A lone tryptophan on a β-strand marks this site on a CobQ/CobB/MinD/ParA nucleotide binding domain-containing protein from Vibrionaceae. With a phenylalanine and a tyrosine it forms an aromatic floor, bordered by helices and loops. A 94-residue minibinder lies across the site, mainly using its helices 2 and 5.

Target sequence: MKSIVLLSSKGGVGKSSLIKQIHRELSRLGYDVWGKDTDPQGTYEQFLSSLNEPNNADFFLYDTQGADSAINRTLLEAIAQADSDNLIIVPVQPTETDLDRALSVAHLLHQFNVRDKAVFVLNRCYREADKETLKSKAMLKSFNIKVAKSVIVNRLRFDQEPTSKIRNDISKLIHEVIL

Starting binder: GEEDRELKRRIARSGMALVIWFYVLAMVDVVRRRHPGLSDREIAKRALEETARTGGIPREFADATRGIAESIENLEEFEDRALEWLLEADRLAR

Predicted complex (target, then binder):
């Protein structure tokens, strides 16, 4: 079983919609997926409540609440010491405010010696190679932050049944950083 | 006690501590959805028993952490304290 922990500096970066689409695509690819949403009224919890329990999970998706909390710090310490396969995904919007907050998340990950288990993913991009997306990648890389090549474009109805464009964005990310 | 420390060392040496925690988290949600009328303490206790019965966690872990499930105010506290127990196990093994 591989765990995938989604961690962000705040809500509103599209984390819950992103984790739901990752879950759907892994399932479509034939994997057994479990998940946890730490918000009992969140979008990912509502999705999870409609699913059958898998007998054996290939992936466990954990949707955190906030970045710097007591439980998140304890979890990061546990990930640092774990022999298990754990990935941290940090979604970031390509804006100055979210980039500053991404640096704070990177600092937290450094404090717990888990930056080598983390990848930052540009989310809600205007398009794949727009000016703000390219600047955001360059800025994060200048701080030696691991940034995925794949980006997630801000598409209409992203939080709903995926279109082929949404599925393609998600599949590229999955094959780059998860599989 | 010494028995508790020995159990923690055994679990830590297995390399399964964080996997055990994720199994407990998943089972808490299954029990909560199946039994919406249960208290958080009842949900936590059943989650430990069901996960131990299905082999997702060691029986000895379920037994050692039952007191946590009986003393919590809510499920978030249970999940936090279960993780702290497992993290302490990893520290003792180092």
């Amino acid at each position: 079983m591989k765990s995938i922990v989604l961690l962000s500096s705040k809500g509103g970066v599209g984390k819950s919609s992103l984790i739901k689409q990752i879950h759907r695509e892994l399932s479509r690819l034939g994997y057994d997926v479990w998940g946890k949403d730490t918000d009992p009224q969140g979008t990912y919890e509502q999705f999870l409540s409609s699913l059958n329990e898998p007998n054996n999970a290939d992936f466990f998706l954990y949707d955190t609440q906030g970045a710097d909390s007591a439980i998140n710090r304890t979890l990061l310490e546990a990930i640092a010491q774990a022999d298990s396969d754990n990935l941290i995904i940090v979604p970031v919007q390509p804006t100055e405010t979210d980039l500053d907050r991404a640096l704070s998340v990177a600092h937290l990950l450094h404090q717990f010696n888990v930056r080598d288990k983390a990848v930052f993913v540009l989310n809600r991009c205007y398009r794949e190679a727009d000016k703000e997306t390219l600047k955001s990648k360059a800025m994060l890389k200048s701080f030696n932050i691991k940034v995925a090549k794949s980006v997630i474009v801000n598409r209409l109805r992203f939080d709903q049944e995926p279109t082929s464009k949404i599925r393609n964005d998600i599949s590229k990310l999955i094959h780059e950083v998860i599989l | 006690g010494e028995e508790d420390r020995e159990l923690k060392r055994r679990i830590a040496r297995s390399g399964m501590a964080l996997v055990i925690w994720f199994y407990v988290l998943a089972m808490v949600d299954v029990v909560r959805r199946r039994h919406p009328g249960l208290s958080d303490r009842e949900i936590a206790k059943r989650a430990l028993e069901e996960t131990a019965r299905t082999g997702g966690i060691p029986r000895e872990f379920a037994d050692a952490t039952r007191g946590i499930a009986e003393s919590i105010e809510n499920l978030e506290e249970f999940e936090d304290r279960a993780l702290e127990w497992l993290l302490e196990a990893d520290r003792l093994a180092r």

All structures here, and all verdicts on whether a mutation helps, harms or leaves binding alone, are computed rather than measured. Each mutant is made from the best design so far, called the baseline, and compared with it. Mutations are always in the binder.

## Mutant 1: Y23F

With Y23F in helix 2, the design is expected to be a much weaker binder. Tyr23 only grazes the target's Asn56, yet without its hydroxyl the binder cannot be placed reliably. The hydroxyl may have a polar role, but so faint a contact does not explain the size of the loss.

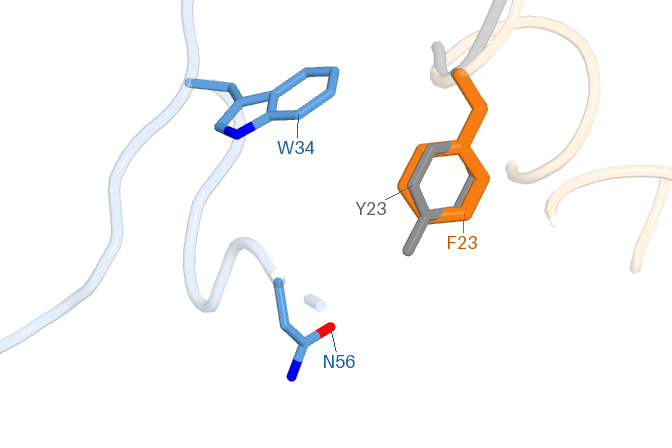
Y23F laid onto the baseline's pose, with the old side chain in gray, the new one in orange and target residues Trp34 and Asn56 in blue. The close-ups each come from a single predicted structure, whose polar contacts are dashed; the discussion ignores those that don't recur across predictions.

## Mutant 2: D80Q

D80Q, in helix 5, is expected to enhance affinity greatly. Aspartate simply rests against the target's Ile71. Glutamine keeps that contact and adds hydrogen bonds to the Ile71 backbone and to nearby Thr74, probably because its amide reaches farther and can donate hydrogen bonds, which a carboxylate cannot. This mutant becomes the baseline.

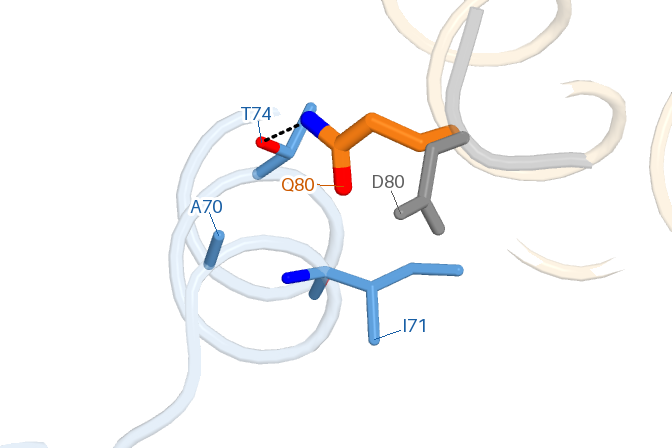
D80Q beside target residues Ala70, Ile71 and Thr74.

## Mutant 3: R33P

Predicted affinity is far lower with R33P in helix 2. Arg33 forms a salt bridge with the target's Glu45 and lies along Leu48 and Ser49, whereas the mutant has no dependable binding position. Proline removes both charge and reach, and may also distort the helix.

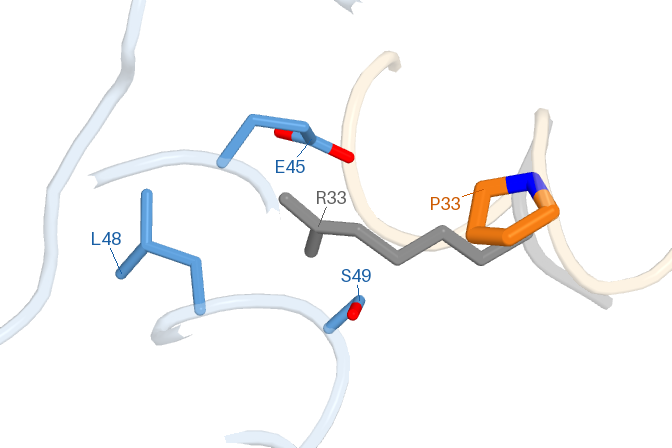
R33P superimposed on the baseline's pose, near target residues Glu45, Leu48 and Ser49.

## Mutant 4: R34D

R34D, one position along, is computed to be unfavorable. Arg34 pairs with Glu53 in a target loop, while aspartate finds no lasting partner. A short, negative side chain seems poorly suited to facing that glutamate.

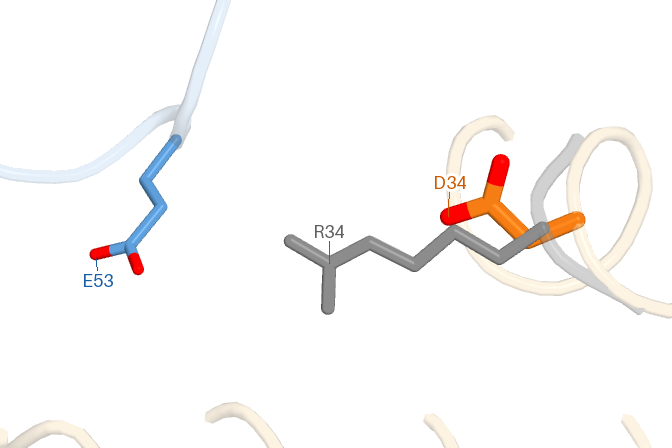
R34D and the target's Glu53.

## Mutant 5: R94S

R94S, at the binder's C-terminus, leaves predicted affinity about the same. Arg94 leans on the target's Gln81 and hydrogen-bonds to its backbone. Serine does neither, while elsewhere the binder's Asp29 settles against the target's Lys36. The terminal contacts appear to be worth little, and the baseline keeps arginine.

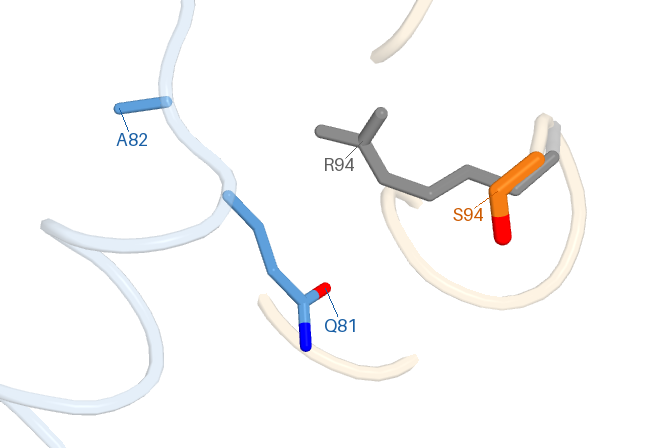
R94S beside target residues Gln81 and Ala82.

## Mutant 6: R32E

The modelled interface deteriorates sharply with R32E in helix 2. The salt bridge from Arg32 to the target's Glu45 disappears, and glutamate makes no stable contact in its place. The binder's Asp29 gains packing against the target's Lys36, but it already sits near Glu45, so another acid probably adds to the local repulsion.

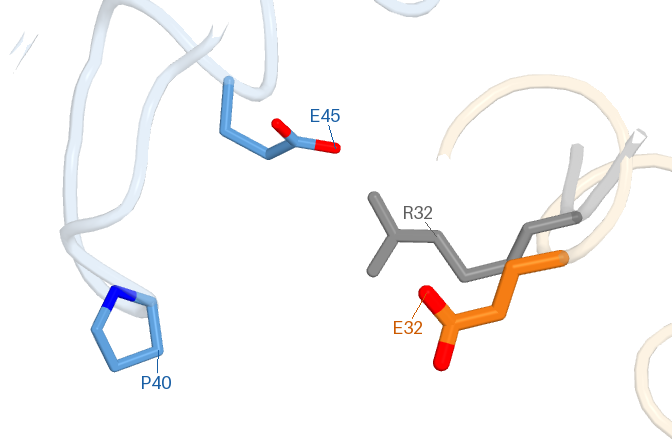
R32E with target residues Pro40 and Glu45.

## Mutant 7: R94Y

R94Y is computed to be roughly neutral, so the baseline stands. Tyrosine gives up arginine's contacts with the target's Gln81 and establishes none of its own. A large aromatic ring apparently offers no more here than a small serine.

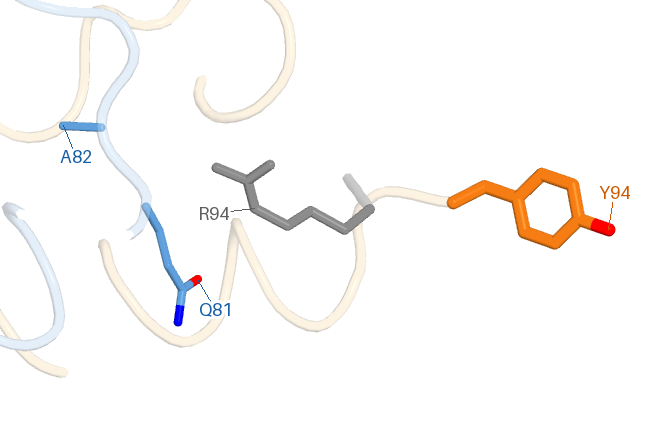
R94Y near target residues Gln81 and Ala82.

## Mutant 8: R34Y

R34Y is expected to reduce affinity. Tyrosine merely brushes the target's Glu53, where arginine forms a salt bridge. Since both a neutral and an acidic replacement fall short, the missing positive charge is the likely common cause.

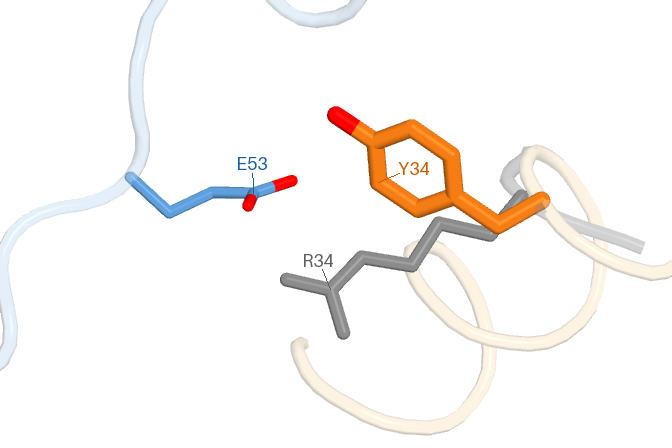
R34Y next to the target's Glu53.

## Mutant 9: R94L

With R94L, predicted affinity is essentially unchanged, and the mutation is not kept. Leucine retains only a glancing contact with the target's Gln81. Small polar, aromatic and aliphatic side chains all do about as well as arginine, perhaps because the chain end is mobile.

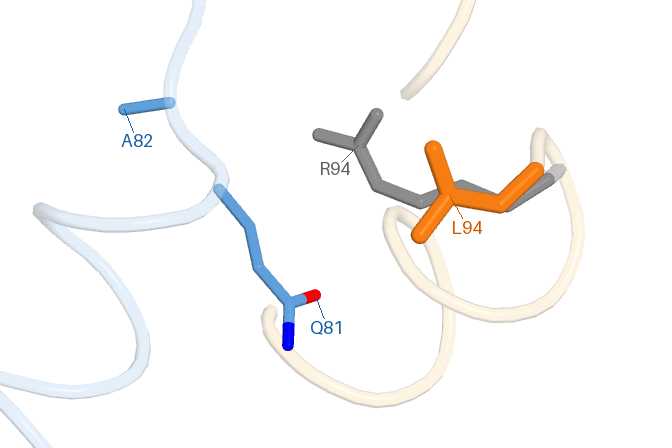
R94L alongside target residues Gln81 and Ala82.

## Mutant 10: L87K

L87K, in helix 5, is computed to be highly unfavorable. Leu87 sits against Glu77 and Ala78 on a target helix, and with lysine no convincing arrangement of the complex emerges. Although Glu77 might look like a partner for a positive charge, this position seems to need leucine's nonpolar packing.

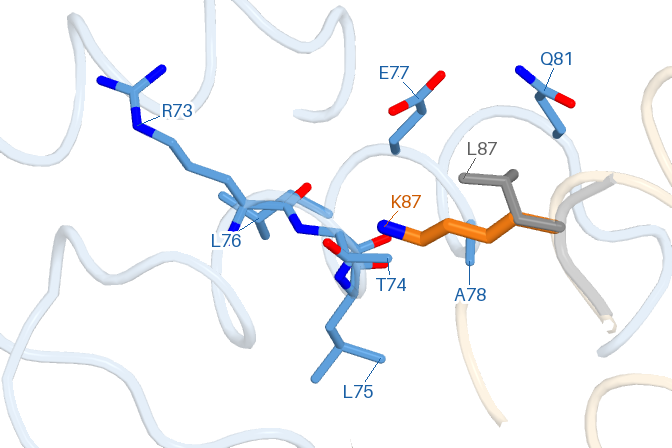
L87K overlaid on the baseline's pose, with target residues Arg73 through Ala78 and Gln81.

## Mutant 11: L18Q

The helix 2 mutation L18Q gives a much lower predicted affinity. Leu18 nestles among the target's Ala78, Ile79 and Ala82. Glutamine trades these for a hydrogen bond to the target's Asn86, and the binder's Arg33 loses its contact with Leu48. The new bond probably cannot repay the lost hydrophobic packing.

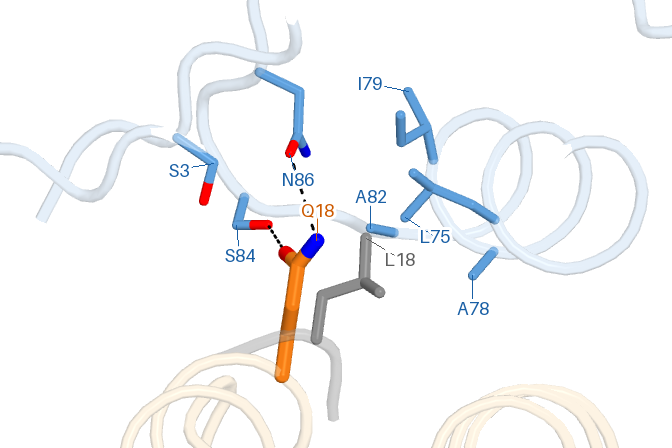
L18Q among target residues including Ala78, Ile79, Ala82 and Asn86.

## Mutant 12: L25F and R91K

Combining L25F in helix 2 with R91K in helix 5 is expected to yield a far weaker binder. Leu25 touches the target's Lys36 and Tyr62; phenylalanine stays against Lys36, adding a hydrogen bond through the backbone, but leaves Tyr62. Lys91 fails to keep arginine's salt bridge to the target's Glu77.

Other binder residues shift too. Leu18 parts from the target's Ala78, and Trp21 from its Tyr62 and Ile71, while Phe22 gains contact with its Leu75 and Tyr23 bonds to its Ala57 backbone. The larger ring may be displacing helix 2, but the effects of the two mutations cannot be separated.

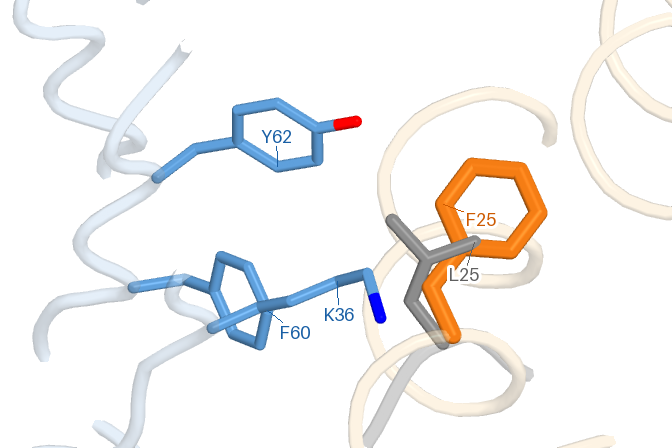
L25F with target residues Lys36, Phe60 and Tyr62.

## Mutant 13: G56L

The modelled interface improves with G56L, in a binder loop. Glycine has no persistent contact, whereas leucine reaches the target's Trp34, the lone tryptophan, and Asn55. The binder's Tyr23 also gains a hydrogen bond to the backbone of the target's Ala57. Covering more of the aromatic surface plausibly helps, and G56L joins D80Q in the baseline.

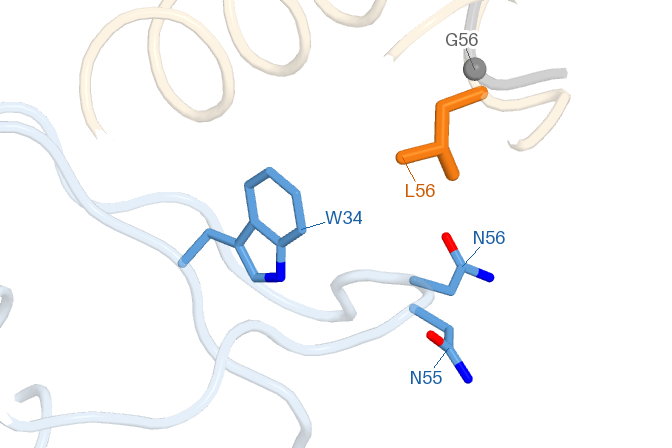
G56L beside target residues Trp34, Asn55 and Asn56.

## Mutant 14: R33N

R33N is expected to reduce affinity severely. Asparagine only skims the target's Ser49, with neither the salt bridge to Glu45 nor the packing against Leu48. This suggests that proline's earlier result need not stem from backbone strain alone, and that arginine's length and charge matter.

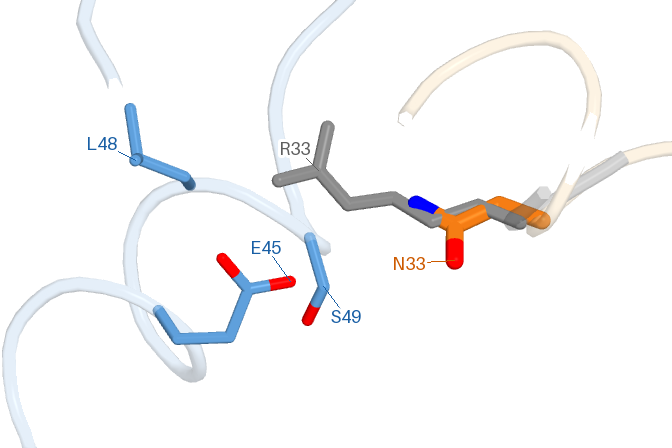
R33N with target residues Glu45, Leu48 and Ser49.

## Mutant 15: L18N

With L18N, the modelled interface deteriorates badly. Asparagine hydrogen-bonds to the target's Ser84 and Asn86 but abandons leucine's contacts with Ala78, Ile79 and Ala82. As with glutamine, polar bonds appear to be a poor substitute for covering this nonpolar patch.

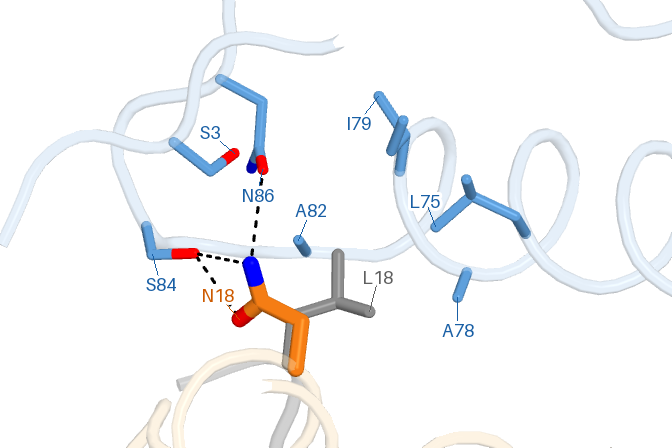
L18N among target residues including Ala78, Ile79, Ala82, Ser84 and Asn86.

## Mutant 16: V19P and T54R

Predicted affinity is higher when V19P in helix 2 is paired with T54R in helix 3. Proline preserves valine's contact with the target's Met1 and adds one with Ser84. Arg54 forms a salt bridge to the target's Glu53, where threonine has no regular partner.

Nearby, the binder's Met27 meets the target's Trp34, and its Tyr23 and Leu56 rest against the target's Asn56, although Tyr23 loses a hydrogen bond to that residue. The added charge pair, the adjusted packing or both could be responsible, as neither mutation is tested alone. Both are carried forward.

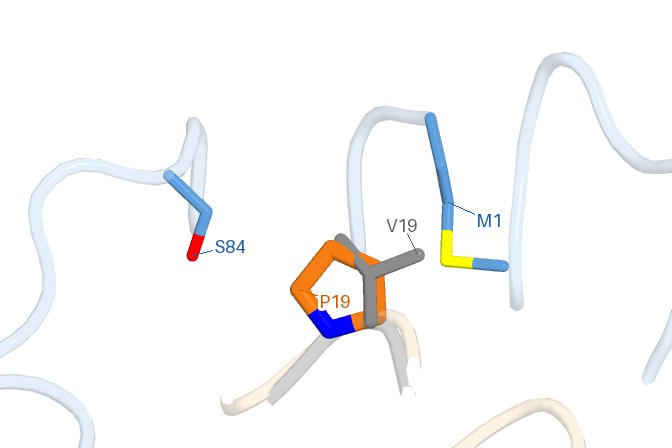
V19P beside target residues Met1 and Ser84.

## What the target wants from a binder

The best design overall carries V19P, T54R, G56L and D80Q. Its interface is modelled with confidence, and it is expected to be a much stronger binder than the start.

Final binder: GEEDRELKRRIARSGMALPIWFYVLAMVDVVRRRHPGLSDREIAKRALEETARRGLIPREFADATRGIAESIENLEEFEQRALEWLLEADRLAR

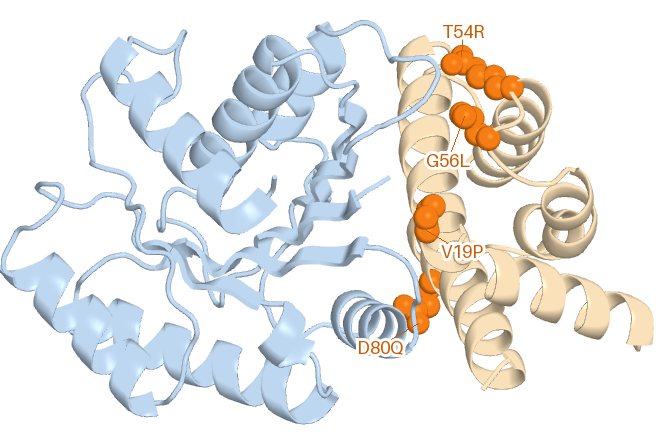
The final complex, with the target in pale blue, the binder in pale orange and the side chains that differ from the start as orange spheres.

The predictions favor a nonpolar core, with leucines at binder positions 18 and 87 against the target helix around Ala78. The binder's Trp21, Phe22, Leu25, Ala26 and Leu83 cover the aromatic floor and the adjoining helix, though none is varied alone. Position 23 prefers tyrosine, which in the final model lies against the target's Trp34 and bonds to its Ala57 backbone.

Around this core, the predictions favor long, positive side chains facing the target's acids: Arg32 and Arg33 toward Glu45, and Arg34 toward Glu53. The binder's Arg54 and Arg91 fit the same pattern, but the evidence for them, as for Pro19, comes only from paired mutations. A neutral hydrogen-bond donor suits binder position 80, leucine suits loop position 56, and position 94 tolerates every replacement tried.

The changes to avoid, by these predictions, are polar or charged residues at binder positions 18 and 87, removal of the Tyr23 hydroxyl, and loss of any arginine from positions 32 to 34. A new hydrogen bond appears to pay when existing packing is kept, as at position 80, and not when it replaces that packing, as at position 18.